# Replacements in a minibinder against an Actinoplanes anti-sigma factor antagonist

The binder covered a mostly helical face of an anti-sigma factor antagonist from Actinoplanes, where a hydrophobic patch lay beside a cluster of arginines. All structures and binding effects described here were computed, and none was measured experimentally.

Target sequence: MNTYAVAQDDDLDALVVTPLADLDRDVAEEIRPALMSAAGAGRDVVVDLHAVHLIDSAGLGLLVRAHREAKRHGAQLSLAEPSRFVQTVLHTMRLDGVFSVVGSRSGPG

Starting binder: PTPEQFEEDRKAFAPVAGEYLEIVLEIAKLSDQIEELVTKGADPALVKKLTKELKKAEAKGDKIEEKTGKPLFEHIKNN

Predicted starting complex, target first:
Amino acid sequence: MNTYAVAQDDDLDALVVTPLADLDRDVAEEIRPALMSAAGAGRDVVVDLHAVHLIDSAGLGLLVRAHREAKRHGAQLSLAEPSRFVQTVLHTMRLDGVFSVVGSRSGPG
Amino acid sequence: PTPEQFEEDRKAFAPVAGEYLEIVLEIAKLSDQIEELVTKGADPALVKKLTKELKKAEAKGDKIEEKTGKPLFEHIKNN
């Protein structure tokens, strides 16, 4: 039943939406109300992709919508932990400049 | 997949990536329009028409995924 989680991250000062399954059409529709609500809240939003290995056209469309919604409210939508496949799809479509990546494991830690 | 196979799959997708992007943007646009109309409780006939257009755009995306990105997308989908 739970195909995603929502939490506040005090370190990022952001709302974190975490899909727990691949972002296909069905999962995107399940997540849509929570993600769009978070994007419209006027705070930065992070979509944590650590459990996501596939994003199809519907999933990508949802991310574009959420990015636009966050921007309309003066906030940023970022992606955390995208897989190699997800990064390659975004880069080949020239969307890697649209979505910021946060939570890189190349940090000081 | 090996780095070599992954690069071959990426090269097969690259020529249609622009078309796929346009489809993704159309899906986003139609989805926004439908949600706005539904929220206002407006014009059920227009909502139905735009929903049909949304399904057409999704089908175009599916075709690209199957024809030119199948190994890349199929591998992920079957995890």
């Amino acid at each position: 039943m739970n195909t995603y989680a929502v939490a506040q991250d005090d370190d990022l000062d952001a709302l974190v939406v975490t899909p727990l399954a691949d972002l296909d059409r069905d999962v995107a529709e399940e997540i849509r109300p929570a993600l769009m609500s978070a994007a419209g809240a006027g705070r930065d939003v992070v979509v944590d992709l650590h459990a996501v290995h596939l994003i199809d056209s519907a999933g990508l469309g949802l991310l574009v919508r959420a990015h636009r919604e966050a921007k309309r409210h003066g906030a940023q939508l970022s992606l955390a932990e995208p897989s190699r496949f997800v990064q390659t799809v975004l880069h080949t479509m020239r969307l890697d400049g649209v979505f910021s990546v946060v939570g890189s494991r190349s940090g000081p830690g | 997949p090996t780095p070599e196979q992954f690069e071959e799959d990426r090269k097969a997708f690259a020529p249609v990536a622009g078309e796929y992007l346009e489809i993704v943007l159309e899906i986003a646009k139609l989805s926004d329009q439908i949600e706005e109309l539904v929220t206002k409780g407006a014009d059920p006939a227009l909502v139905k028409k735009l929903t049909k257009e949304l399904k057409k755009a999704e089908a175009k995306g599916d075709k690209i995924e199957e024809k030119t990105g199948k190994p890349l997308f199929e591998h992920i989908k079957n995890n």

The binder had 79 residues in three helices. Helix 1 leaned against the target helix running from R84 to M93. Helix 2 crossed target S57, L60, G61 and V64 and reached R65 and R32, while helix 3 ran from target R25 past D56 to F85. Each mutant was made from the running best, initially the starting design, and compared with it. Replacements were carried forward only when the prediction improved.

1. F13Y+F73K was predicted to bind more weakly. Binder residue 13 kept target T92 but exchanged M93 for V89, while residue 73 moved from target V89 to L54. Placing a hydroxyl and a charge near hydrophobic surface may have cost more than a new salt bridge from binder D9 to target R84 returned.

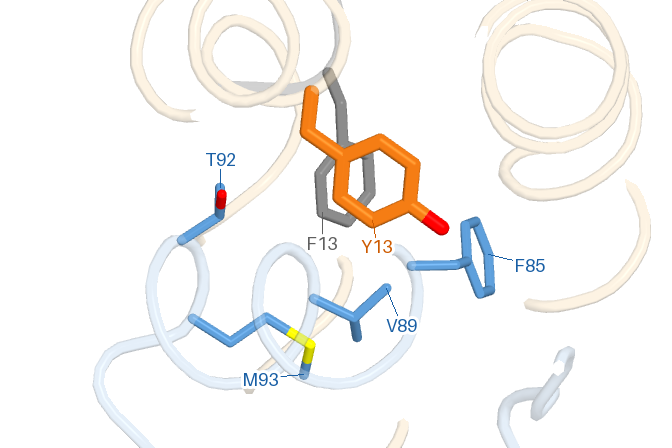
F13Y beside target F85, V89, T92 and M93, with the old side chain gray, the new one orange and target residues blue. Only one of the repeated predictions is pictured each time, with dashes for its possible hydrogen bonds; the text follows the consensus of the predictions, so the two can differ.

2. F6E+S31H left predicted binding about the same. In helix 1, F6 had rested against target R84, F85 and T88, and the glutamate formed a salt bridge with R84 instead, perhaps an even trade. Binder H31 lay against target R65, as the serine had.

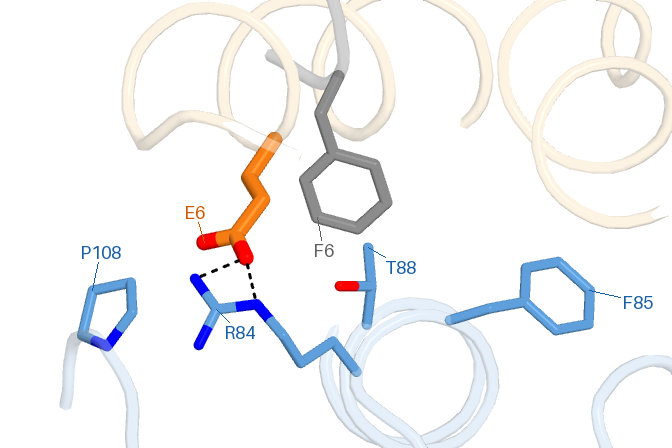
F6E with target R84, F85 and T88.

3. With A17L+S31T, the modelled interface deteriorated sharply, and the binder could not be placed reliably. A17, in helix 2, had sat against target T92 and M93, where a leucine may not have fitted. The branched threonine, at a position facing target R65, could also have contributed.

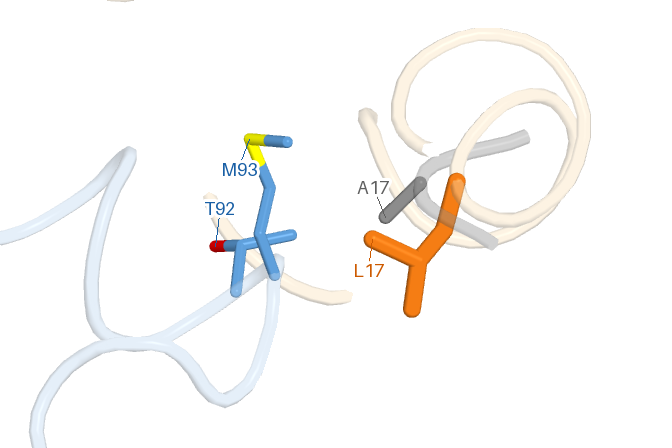
A17L with target T92 and M93.

4. Predicted binding was far weaker for L21M+A28N, which gave no dependable complex. Binder L21 had touched target M93 and L95, and A28 had nestled against target G61, V64 and R65. A glycine lets a neighbouring helix come very close, so crowding by the asparagine seemed plausible, although its effect was not isolated.

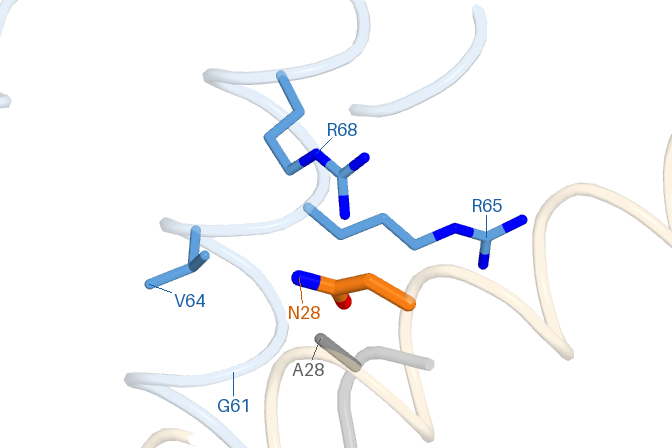
A28N with target G61, V64, R65 and R68.

5. A14Q+D62E made essentially no difference to predicted binding. Binder residue 14 only grazed target T92 as either alanine or glutamine. In helix 3, lengthening D62 lost its salt bridge to target R25, suggesting that this pairing was dispensable, perhaps because binder E58 still held the same arginine.

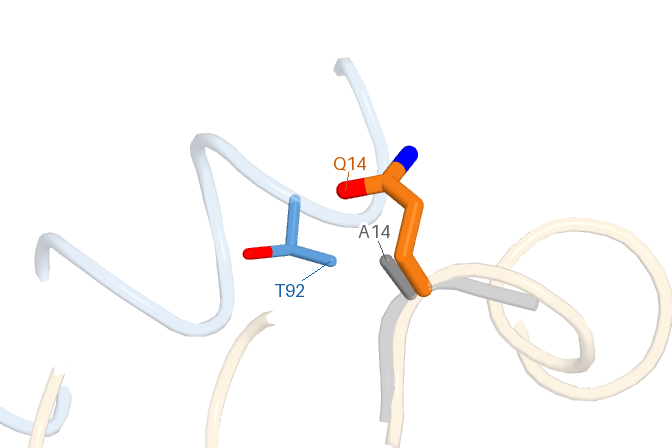
A14Q near target T92.

6. The L21I+E58D mutant was predicted to bind much more weakly. Binder I21 still met target M93 and L95, and D58 still paired with target R25, so the local contacts did not explain the drop. Farther away, binder F6, R10 and I76 lost touch with target F85, T88 and H53, respectively, while binder F73 gained F85, hinting at a shift in how the binder sat.

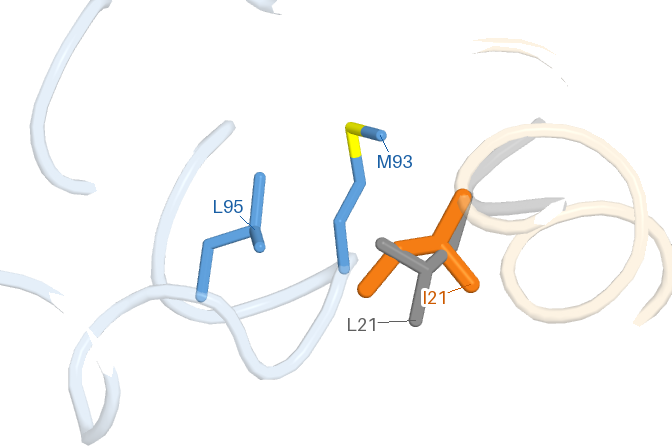
L21I with target M93 and L95.

7. A28R+D32E made predicted binding far weaker, leaving the binder's position uncertain. An arginine at binder position 28 would probably crowd target G61 and bring positive charge close to target R65. The glutamate preserved the charge of binder D32, but its extra length may have disturbed the salt bridge to R65.

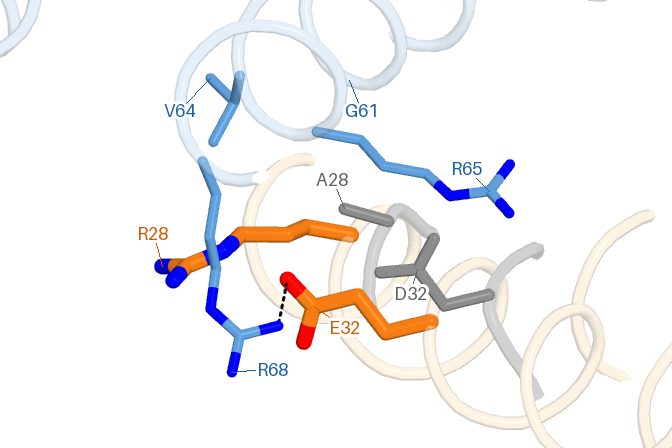
A28R+D32E with target G61, V64, R65 and R68.

8. The modelled interface deteriorated severely with A17V+D32H, and no trustworthy arrangement emerged. Valine added branched bulk where the alanine had met target T92 and M93, and a mostly neutral histidine removed the charge that had paired with target R65. Either could have been responsible.

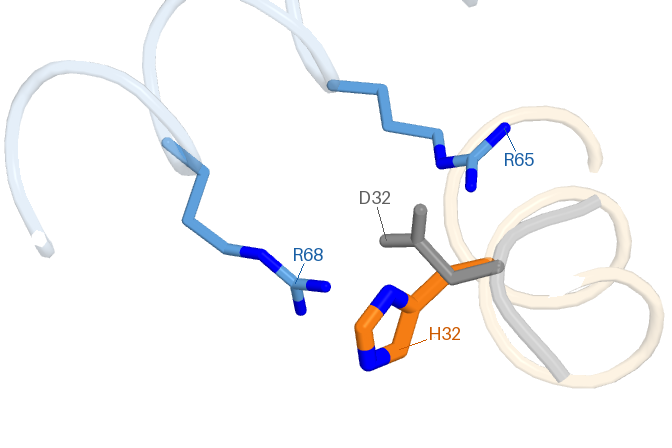
D32H with target R65 and R68.

9. Y20K+F73V was predicted to bind far more weakly, with no reliable placement on the target. Binder Y20 had lain against target S57, L60 and M93 while hydrogen bonding to the S57 backbone, a combination that a flexible, charged lysine would be unlikely to reproduce. Shrinking binder F73 may also have uncovered target V89.

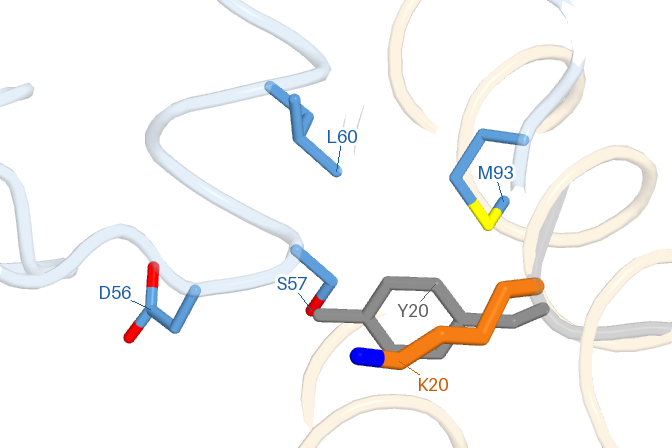
Y20K with target D56, S57, L60 and M93.

10. For E65H+K77F, predicted binding was much weaker and the complex was poorly defined. Binder E65 had sat near the like charge of target D56, but it had also accepted a hydrogen bond from the target S57 backbone. Since binder K77 had made no lasting contact, losing that bond seemed the likelier cause, though the phenylalanine could not be excluded.

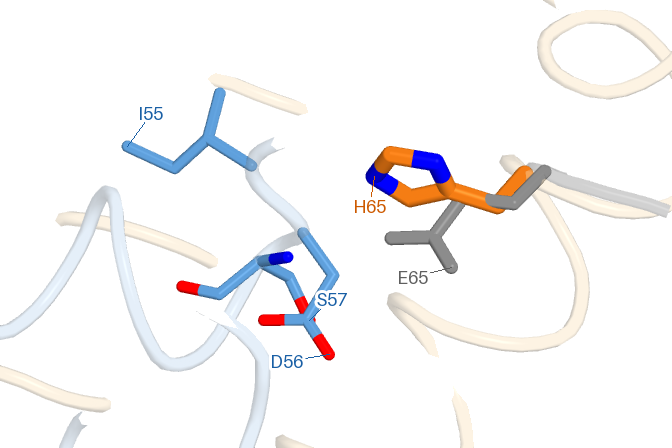
E65H with target I55, D56 and S57.

11. Y20R+D32E caused a large deterioration of the modelled interface, leaving no credible contacts to inspect. Like lysine, arginine would put a charge beside target L60 and M93, where an aromatic ring had been. The longer acid facing target R65 was a possible second cause. The starting design remained the running best.

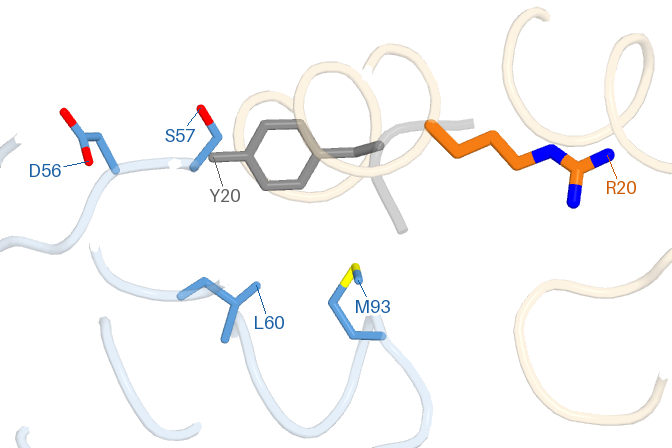
Y20R with target D56, S57, L60 and M93.

12. G69L+F73H was predicted to bind far more tightly and became the running best. In helix 3, G69 had made no persistent contact, whereas the leucine brushed target F85 and V89. Binder residue 73 left target V89 for L54 and F85, and binder E65 gained a further hydrogen bond to target S57. Binder I76 gave up target H53 and L54 and reached R84. Leucine may have steadied the helix and filled space while histidine suited the interface edge, but their contributions could not be separated.

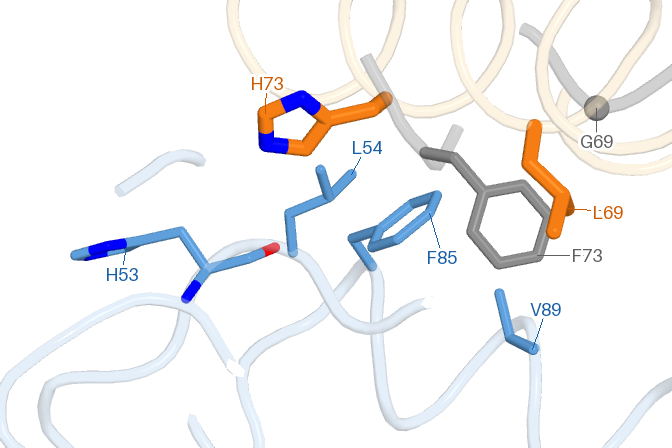
G69L+F73H with target H53, L54, F85 and V89, the old binder superimposed on the new pose.

13. Predicted binding was weaker with Y20M+H73N. Binder M20 kept target S57 and M93 but lost L60 and the backbone hydrogen bond, and binder L25 parted from target V64. N73 retained the histidine's partners, target L54 and F85, so the contacts pointed more toward the missing tyrosine, without proving it responsible.

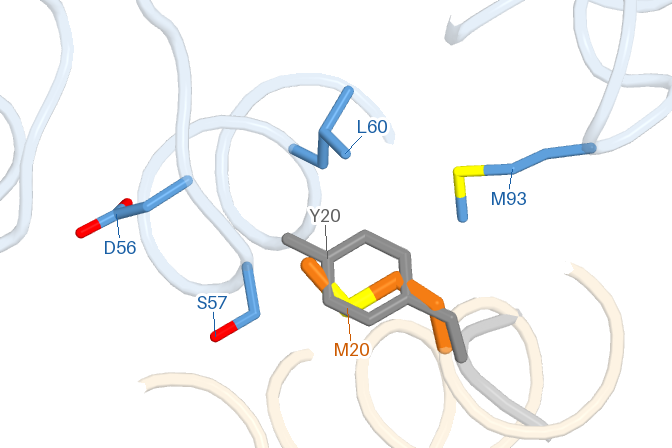
Y20M with target D56, S57, L60 and M93.

14. E35D+E58M was predicted to bind about as tightly as the running best. The shorter acid at binder position 35 still bridged target R32 and R65. Binder M58 stayed against target R25 without a salt bridge, a loss perhaps cushioned by binder D62, mirroring mutant 5.

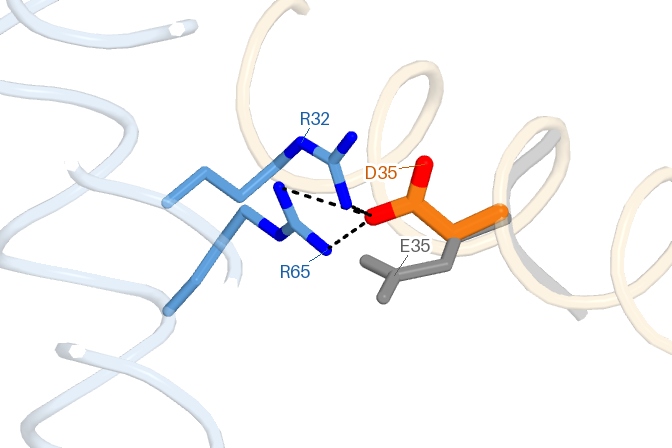
E35D with target R32 and R65.

15. With K11R+I76Q, the modelled interface improved, and this mutant became the running best. Binder Q76 preserved the isoleucine's contacts with target R84 and F85 and added hydrogen bonds to the F85 backbone and to T88. Binder R10 gained target H91, and L69 settled against target F85. Binder residue 11 had no regular partner before or after, which made the glutamine the likelier contributor, although it was never tested alone.

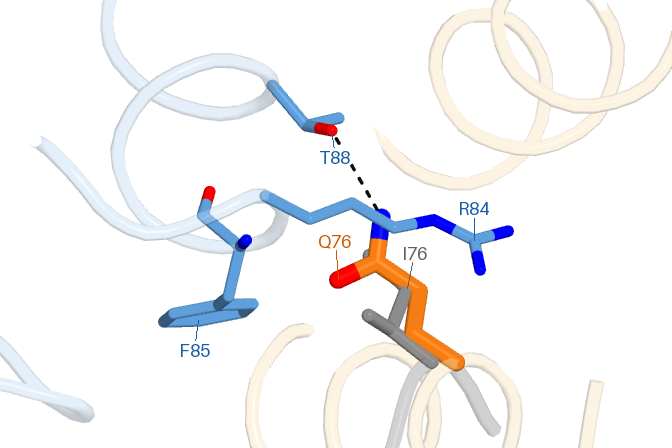
I76Q with target R84, F85 and T88.

16. A28L+E65D was predicted to bind much more weakly. Both positions kept their partners, but binder V24, L25 and I27 lost target M93, V64 and S57, respectively, as though the leucine had propped helix 2 away. The shorter acid may also have shifted the binder. New contacts from binder D32 to target R68 and from binder H73 to target H53 evidently did not compensate.

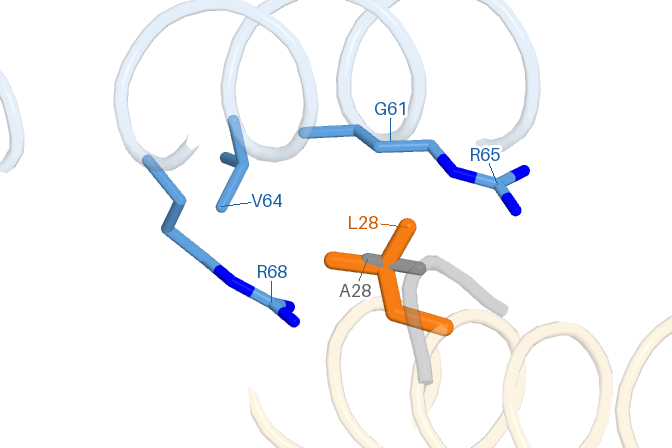
A28L with target G61, V64, R65 and R68.

The best design overall was mutant 15, which carried K11R+G69L+F73H+I76Q. Its interface was modelled with confidence, and it was predicted to bind far more tightly than the start.

Final binder: PTPEQFEEDRRAFAPVAGEYLEIVLEIAKLSDQIEELVTKGADPALVKKLTKELKKAEAKGDKIEEKTLKPLHEHQKNN

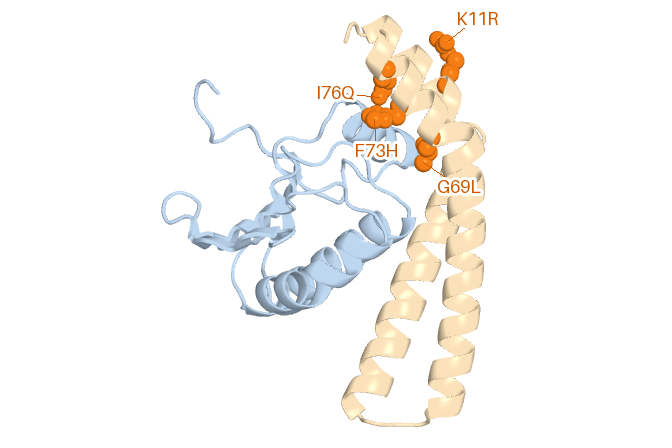
The final complex, with the target pale blue, the binder pale orange and side chains that differ from the start as orange spheres.

Against this target, the predictions favored a closely fitted helix 2. That meant tyrosine at binder position 20, hydrogen bonding to target S57, with hydrophobic L21, V24 and L25 alongside and alanines at 17 and 28. Every mutant that enlarged either alanine or replaced binder Y20, L21, D32 or E65 fared worse, so these look like changes to avoid, although each came with a second replacement.

The favored designs also set acids opposite the target's arginines, with aspartate at binder position 32 and either acid at 35. A salt bridge to target R25 from either 58 or 62 appeared sufficient, and binder E65 hydrogen bonded to target S57 despite the nearby D56. The predicted gains centred on helix 3 around target F85, where the preferred combination was leucine at 69, histidine at 73 and a hydrogen-bonding glutamine at 76.